A binder for this site on the HPF/RaiA family ribosome-associated protein from Thermomonosporaceae had to cover a sheet that mixes nonpolar side chains with serines and histidine, while also accommodating the positive charge of the surrounding arginines. All structures and changes in binding described here came from a computational model that assessed predicted interfaces, and none was measured.

Target sequence: MPGTVPEQFDIQVTATTDVAQDDVRRAHEIVTRVLAHAPRPVLHVSVTLSVHHDPAVPRPNLVSLRVDLNGVPVNAHAAAASMQEAIGLAGTRLRARMESSVQRRDTFRKTPRHAGTTGKGDRR

Starting minibinder, 92 residues: GEITIPISKSFIQYFLHAANIILGPPLAAVEAGDEAADAEARENIAEFLEDNDDESMQEIRALLRSGEVTVRDLVRALRENADEDELTIPLN

Computed backbone of the complex, before any changes:
Amino acid sequence: MPGTVPEQFDIQVTATTDVAQDDVRRAHEIVTRVLAHAPRPVLHVSVTLSVHHDPAVPRPNLVSLRVDLNGVPVNAHAAAASMQEAIGLAGTRLRARMESSVQRRDTFRKTPRHAGTTGKGDRR
Amino acid sequence: GEITIPISKSFIQYFLHAANIILGPPLAAVEAGDEAADAEARENIAEFLEDNDDESMQEIRALLRSGEVTVRDLVRALRENADEDELTIPLN
Repeated sequence: MPGTVPEQFDIQVTATTDVAQDDVRRAHEIVTRVLAHAPRPVLHVSVTLSVHHDPAVPRPNLVSLRVDLNGVPVNAHAAAASMQEAIGLAGTRLRARMESSVQRRDTFRKTPRHAGTTGKGDRR
Repeated sequence: GEITIPISKSFIQYFLHAANIILGPPLAAVEAGDEAADAEARENIAEFLEDNDDESMQEIRALLRSGEVTVRDLVRALRENADEDELTIPLN
């Protein structure tokens, strides 16, 4: 096996309608892979998969990812025509938001205004 | 002021369902009028709608982005209009 440690995260997956088990496993796998590169400890992950059963709705598959990145909430959401697409998009968004949170280094800690510790010199 | 958006009850019900899932625990703070929670919720809902091709959904996205519609008012309007084929939302 590669050095992947997929069970090191506290991941809760909730499927709220007729979501296939293969999709639950796929969501778990994608989230684990994305968070394997997390820059801070992952304290909790909540994954919600839902299908809205209305044929008039073109993107009925919903995915919500909520991550507690050492006290910093990092969330990503997606809707798509298939659950596989929704999971992939949510994973892509999670990675992007996780990377964005890193660029605000030290501004998160303890200050309610995200000010004071880094000044204007941060790159982003 | 108010805005009325033509949108089917199917899409209203879908949007309400999606909003409950997207917001999750923070929904209570949004409903209580917490401005910081509303601003964060607005960003999350706007991101969710980014890929939606529906013209009415994109109009709602723009109103959220401009601050003309709050998430609190949007969620209330979705619930109140769940059986209608239009959505009337207070303007901020």

In the starting design, binder helix 1 placed Phe11 and Tyr14 against the target loop around Val57, with His17, Ile21 and Ile22 along the sheet. Binder helix 3 set Phe48 on target Leu62, Ala78 and Ala79, while nearby acidic residues paired with target Arg59, Arg93 and Arg97. Each mutant was compared with the parent sequence, meaning the best design at that point.

E68R was predicted to destabilize the complex. This binder loop position had no steady contact with the target as either glutamate or arginine. The backbone of binder Leu23 lost its hydrogen bond to target Arg66, but nothing at the mutated position explained the result.

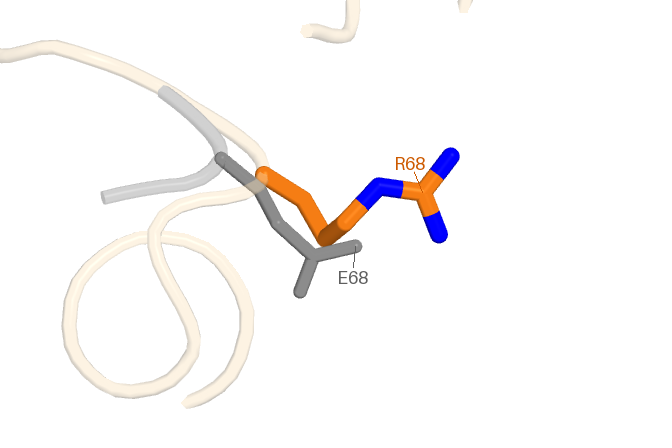
E68R, with the old side chain in gray and the new one in orange; target residues, blue in close-ups, were too distant to draw here. In every panel, a dashed line is a polar contact in that particular model; only those that persist from model to model count as bonds in the text.

With F11V+Y14R+F48Y+D53L, computed binding went down sharply, and the binder could no longer be placed with confidence. The mutations altered three aromatic residues that had rested on the target and removed a salt bridge to target Arg59. Any of these could have mattered.

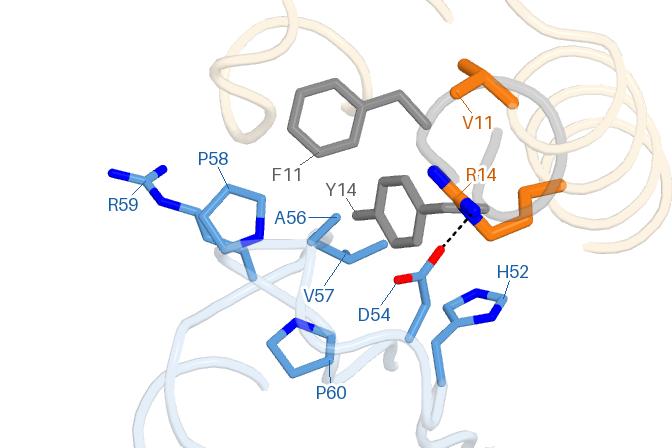
Y14R and F11V beside target His52, Asp54 and Ala56 through Pro60.

D51E was predicted to stabilize the complex greatly, and this mutant became the parent sequence. The helix 3 residue kept its salt bridge to target Arg93 and its backbone hydrogen bond to target Arg59. Packing shifted elsewhere: binder Tyr14, His17 and Ile21 gained contacts with target Arg59, Leu62 and Ser50, respectively, while binder Tyr14 and Phe48 left Leu62. The longer acid may have let the helices settle differently while preserving the charge pair.

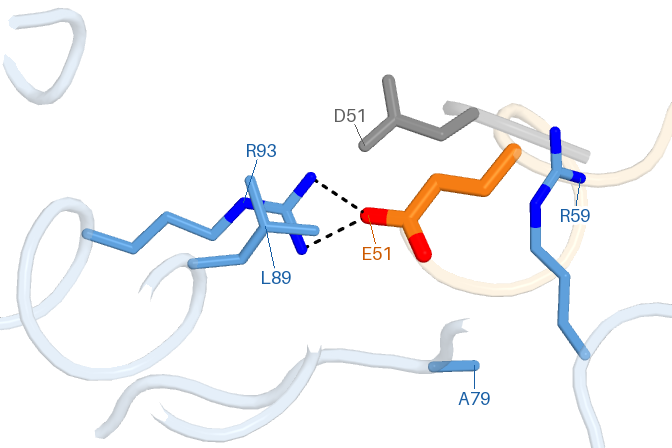
D51E among target Arg59, Ala79, Leu89 and Arg93.

Computed binding fell steeply for F11V+H17Q+P26R+E40A, which gave no reliable pose. In the parent sequence, binder His17 hydrogen-bonded to target Ser50 and His52, and binder Pro26 lay against target Arg66. A new arginine there could have been repelled, although its effect was not separated from the other mutations.

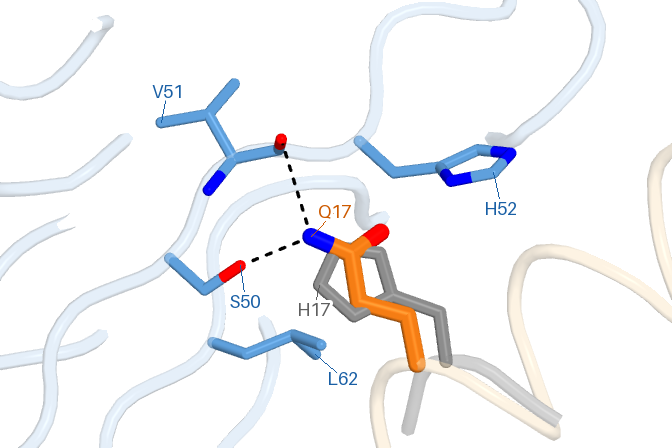
H17Q near target Ser50, Val51, His52 and Leu62.

P25D lowered computed binding. The proline in binder helix 2 had only grazed target Arg66, and the aspartate made no lasting contact, so an acid placed near an arginine did not yield a salt bridge. A hydrogen bond appeared between binder Glu40 and target Asn75, and the contacts left the decline largely unexplained.

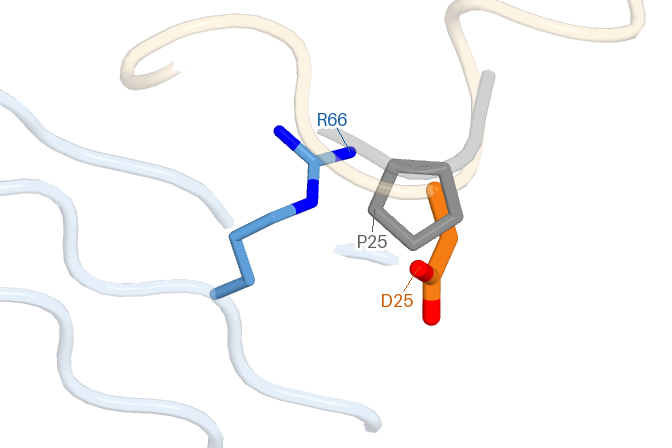
P25D with target Arg66.

The mutant H17Q+P25E+E47Y+F48I was predicted to destabilize the complex. Binder Gln17 kept the hydrogen bonds to target Ser50 and His52 but lacked the histidine ring's packing, and binder Glu25 found no partner. On helix 3, Tyr47 lay against target His77 and Arg93 at the expense of the salt bridge to Arg97, while Ile48 only brushed the sheet. The cost could have been shared among these losses.

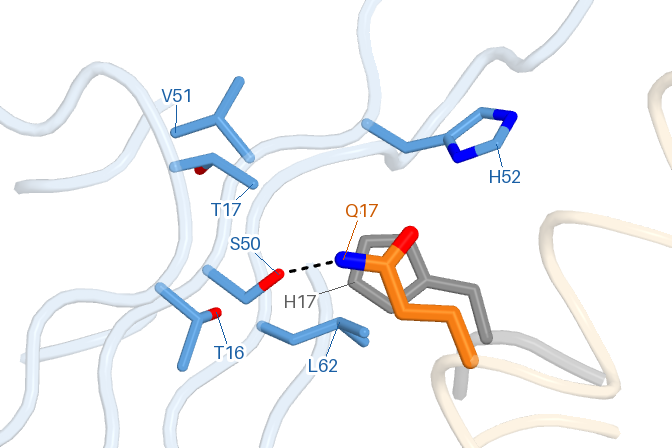
H17Q with target Thr16, Thr17, Ser50, Val51, His52 and Leu62.

With D53W, computed binding went down. The binder's loop aspartate had been in marginal contact with target Arg59, whereas tryptophan packed against both Arg59 and Ala79. However, binder His17 and Ile21 came off target Leu62, and binder Asn44 lost its backbone hydrogen bond to target His77. Making room for the large ring may have disturbed the wider interface.

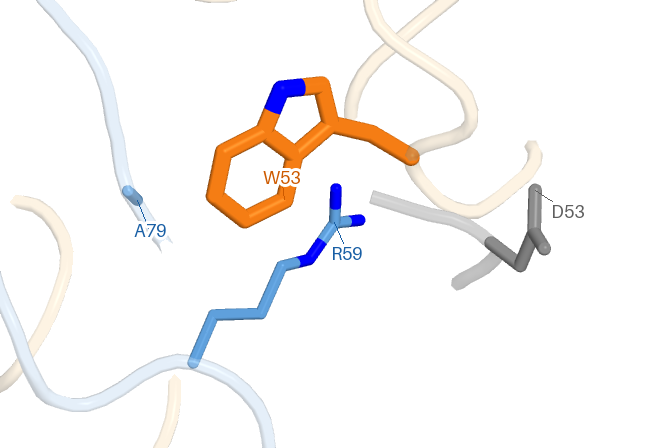
D53W beside target Arg59 and Ala79.

F48L was predicted to destabilize the complex severely. Leucine on binder helix 3 still reached target Ala79 and added Ala78, but helix 1 lost contacts, including the backbone hydrogen bond from Ile21 to target Ser64. Nonpolar character alone was apparently insufficient, and the size and flat shape of phenylalanine may have helped to seat the binder.

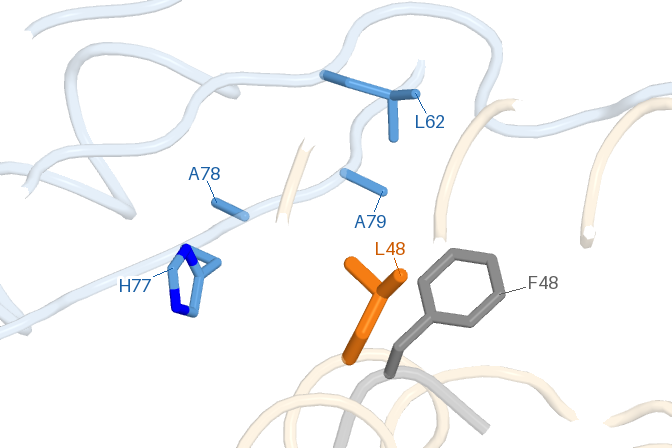
F48L with target Leu62, His77, Ala78 and Ala79.

For Q13R+H17A+A18S+E51D, computed binding dropped a long way, and the model found no convincing arrangement of the two chains. The mutations removed binder His17's hydrogen-bonding ring, put a hydroxyl where binder Ala18 had met target Leu62, added a positive charge near target His52 and shortened the acid at position 51. No single cause could be assigned.

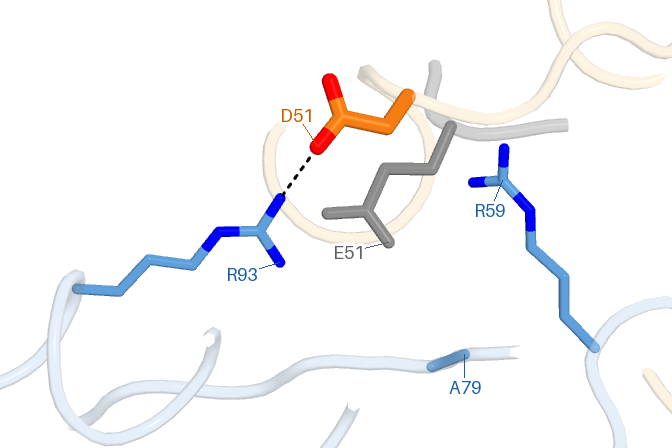
E51D near target Arg59, Ala79 and Arg93.

E47I sent computed binding down sharply. Glu47 on binder helix 3 had formed a salt bridge with target Arg97 and had both hydrogen-bonded to and packed against target His77. Isoleucine retained only a glancing contact with Arg97, and binder Leu23 and Pro26 lost their contacts with target Arg66. This single mutation suggested that the carboxylate was an important anchor.

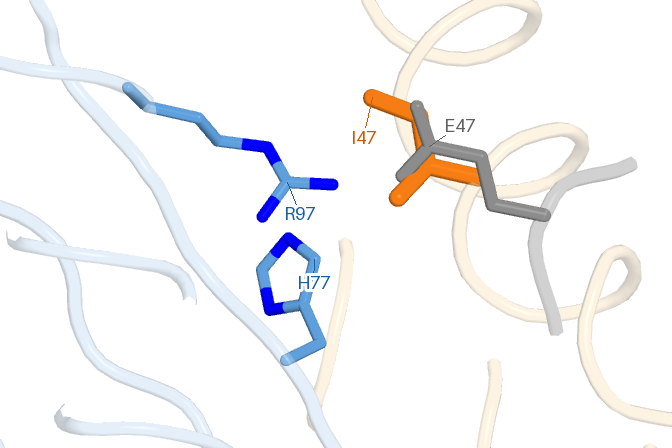
E47I beside target His77 and Arg97.

Together, I22V+P26I+V30A+D73S were predicted to destabilize the complex. Binder Val22 stayed on target His77 and gained a backbone hydrogen bond to target Arg66, while binder Leu23 lost one. Binder Ile26 met Arg66 more loosely than proline had, and positions 30 and 73 had no steady target contact before or after. A poorer fit around that arginine was one possible cause.

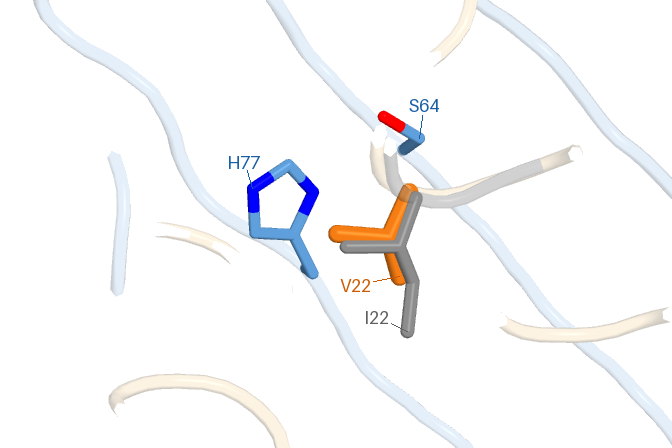
I22V with target Ser64 and His77.

With N52Q, computed binding went up, and the mutation was carried into the parent sequence. The asparagine in this binder loop had lightly touched target Arg59, and the longer glutamine also skimmed target Ala79. Such faint contacts did little to explain the gain.

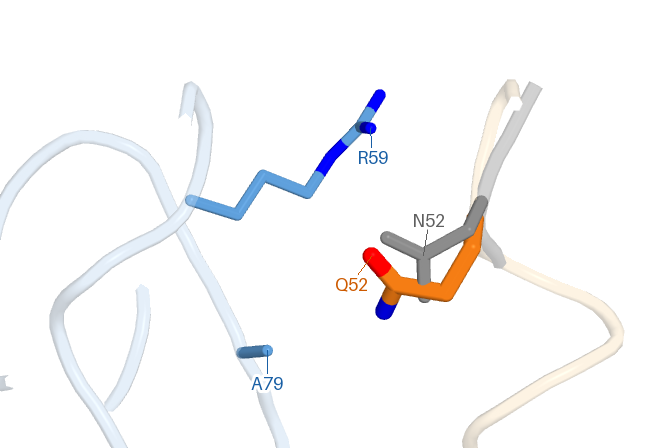
N52Q near target Arg59 and Ala79.

E51D left computed binding essentially unchanged, so the parent sequence kept Glu51. Aspartate preserved the salt bridge to target Arg93 and added hydrogen bonds with target Arg59 and the Ala79 backbone, but binder Tyr14 and His17 lost contacts. Gains on helix 3 may have offset losses on helix 1. The large predicted advantage of glutamate seen earlier did not hold beside binder Gln52.

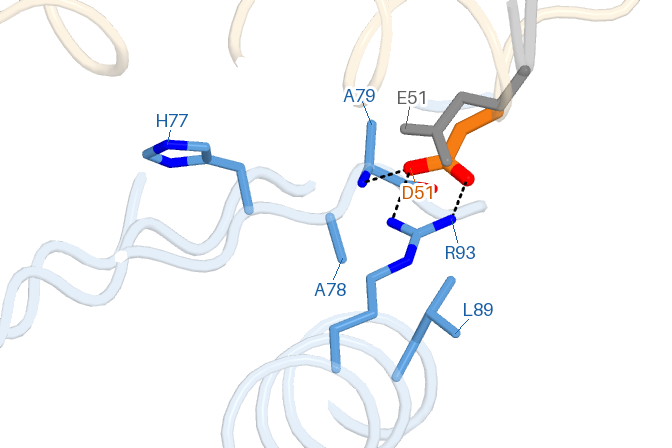
E51D among target His77, Ala78, Ala79, Leu89 and Arg93.

A18N was predicted to destabilize the complex heavily. The alanine on binder helix 1 had rested against target Leu62, and with asparagine the binder's placement became uncertain. A larger, polar side chain probably sat badly against that nonpolar residue, though there was no dependable structure to confirm this.

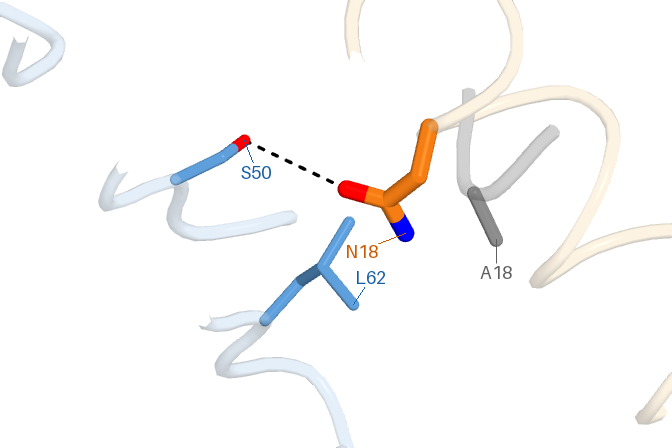
A18N near target Ser50 and Leu62.

H17A+E51D+A77S+N81Q was predicted to stabilize the complex, and all four mutations entered the parent sequence. Binder Ala17 gave up the hydrogen bonds to target Ser50 and His52, while binder Asp51 again engaged target Arg59, Ala79 and Arg93. Binder Ile22 gained packing against target Leu62, and binder Asn44 and Glu47 gained hydrogen bonds to target His77. Ser77 and Gln81 on binder helix 5 made no steady target contact. H17A and E51D had also appeared together in a mutant with far lower computed binding, so the accompanying residues evidently mattered.

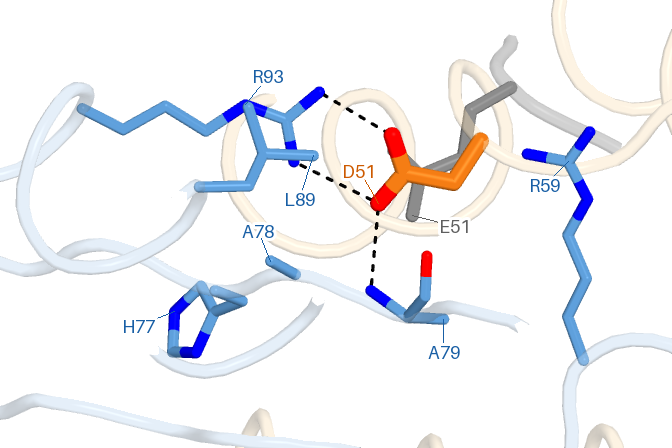
E51D with target Arg59, His77, Ala78, Ala79, Leu89 and Arg93.

For F15L+A18F+N20E+D53N, computed binding went down. Binder Phe18 spread over target His52, Pro60, Asn61 and Leu62, where alanine had only grazed Leu62, but binder Glu47 and Phe48 lost packing. Binder Asn53 gave up the salt bridge to target Arg59, and positions 15 and 20 stayed off the interface. Crowding by the new ring or loss of the charge pair could have been responsible.

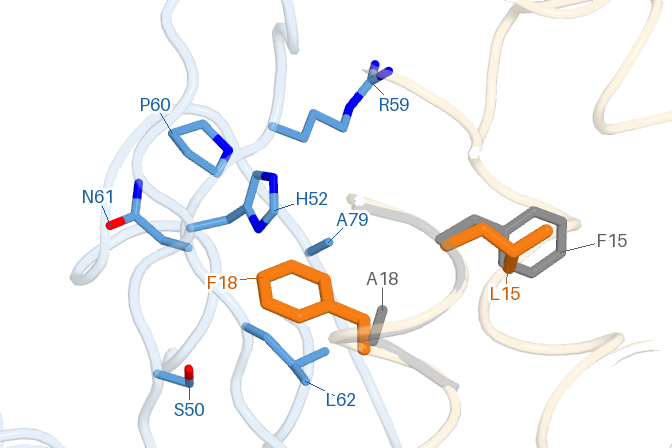
A18F and F15L with target Ser50, His52, Arg59 through Leu62, and Ala79.

A17Q+L23F+D51Q+D53P was predicted to destabilize the complex by a wide margin. Binder Gln17 restored hydrogen bonds to target Ser50 and His52, and binder Phe23, like leucine, hardly reached target Arg66. Binder Gln51 lost the salt bridge to target Arg93 and the contacts with Ala79, while binder Pro53 traded the salt bridge to target Arg59 for packing against Pro58. Removing both acids was a plausible cause, but neither mutation was tested alone.

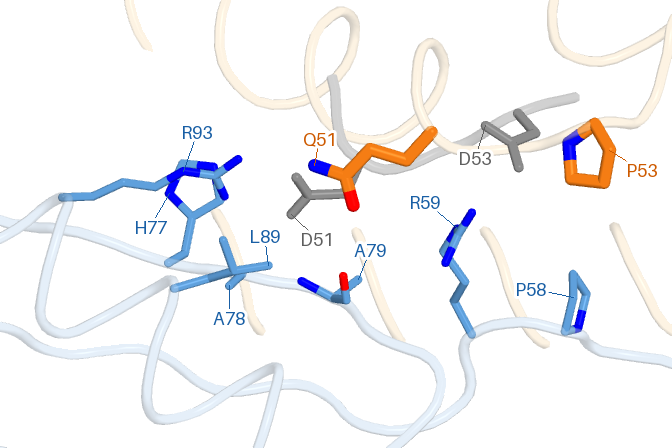
D51Q and D53P among target Pro58, Arg59, His77 through Ala79, Leu89 and Arg93.

The best design overall carried H17A+N52Q+A77S+N81Q relative to the start, with position 51 back at aspartate. Its computed binding was far above that of the starting design, and its interface was predicted with confidence.

Final sequence: GEITIPISKSFIQYFLAAANIILGPPLAAVEAGDEAADAEARENIAEFLEDQDDESMQEIRALLRSGEVTVRDLVRSLREQADEDELTIPLN

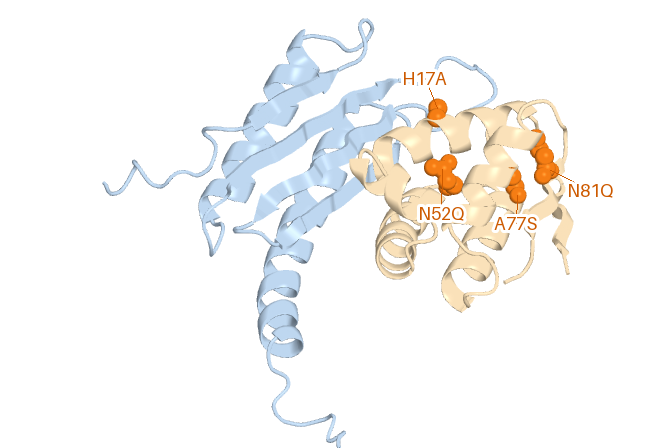
The whole final complex, with the target in pale blue, the binder in pale orange and the side chains that differ from the start as orange spheres.

The predictions favored a binder that met the target's arginines with acids on and just after helix 3. Binder Glu47, facing target Arg97 and His77, had the clearest support. Position 51 paired with target Arg93 as either aspartate or glutamate, the preferred length depending on the surrounding sequence, and binder Asp53 met target Arg59. Phenylalanine was favored at binder position 48, over target Leu62 and Ala79, and glutamine at 52. On binder helix 1, aromatic Phe11 and Tyr14 covered the target loop and nonpolar Ile21 and Ile22 covered the sheet, although none was tested alone, while the hydrogen bonds of His17 were dispensable in one combination. The predictions argued against replacing the interface acids with uncharged residues, swapping Phe48 for an aliphatic side chain, or putting a polar or bulky residue in place of binder Ala18.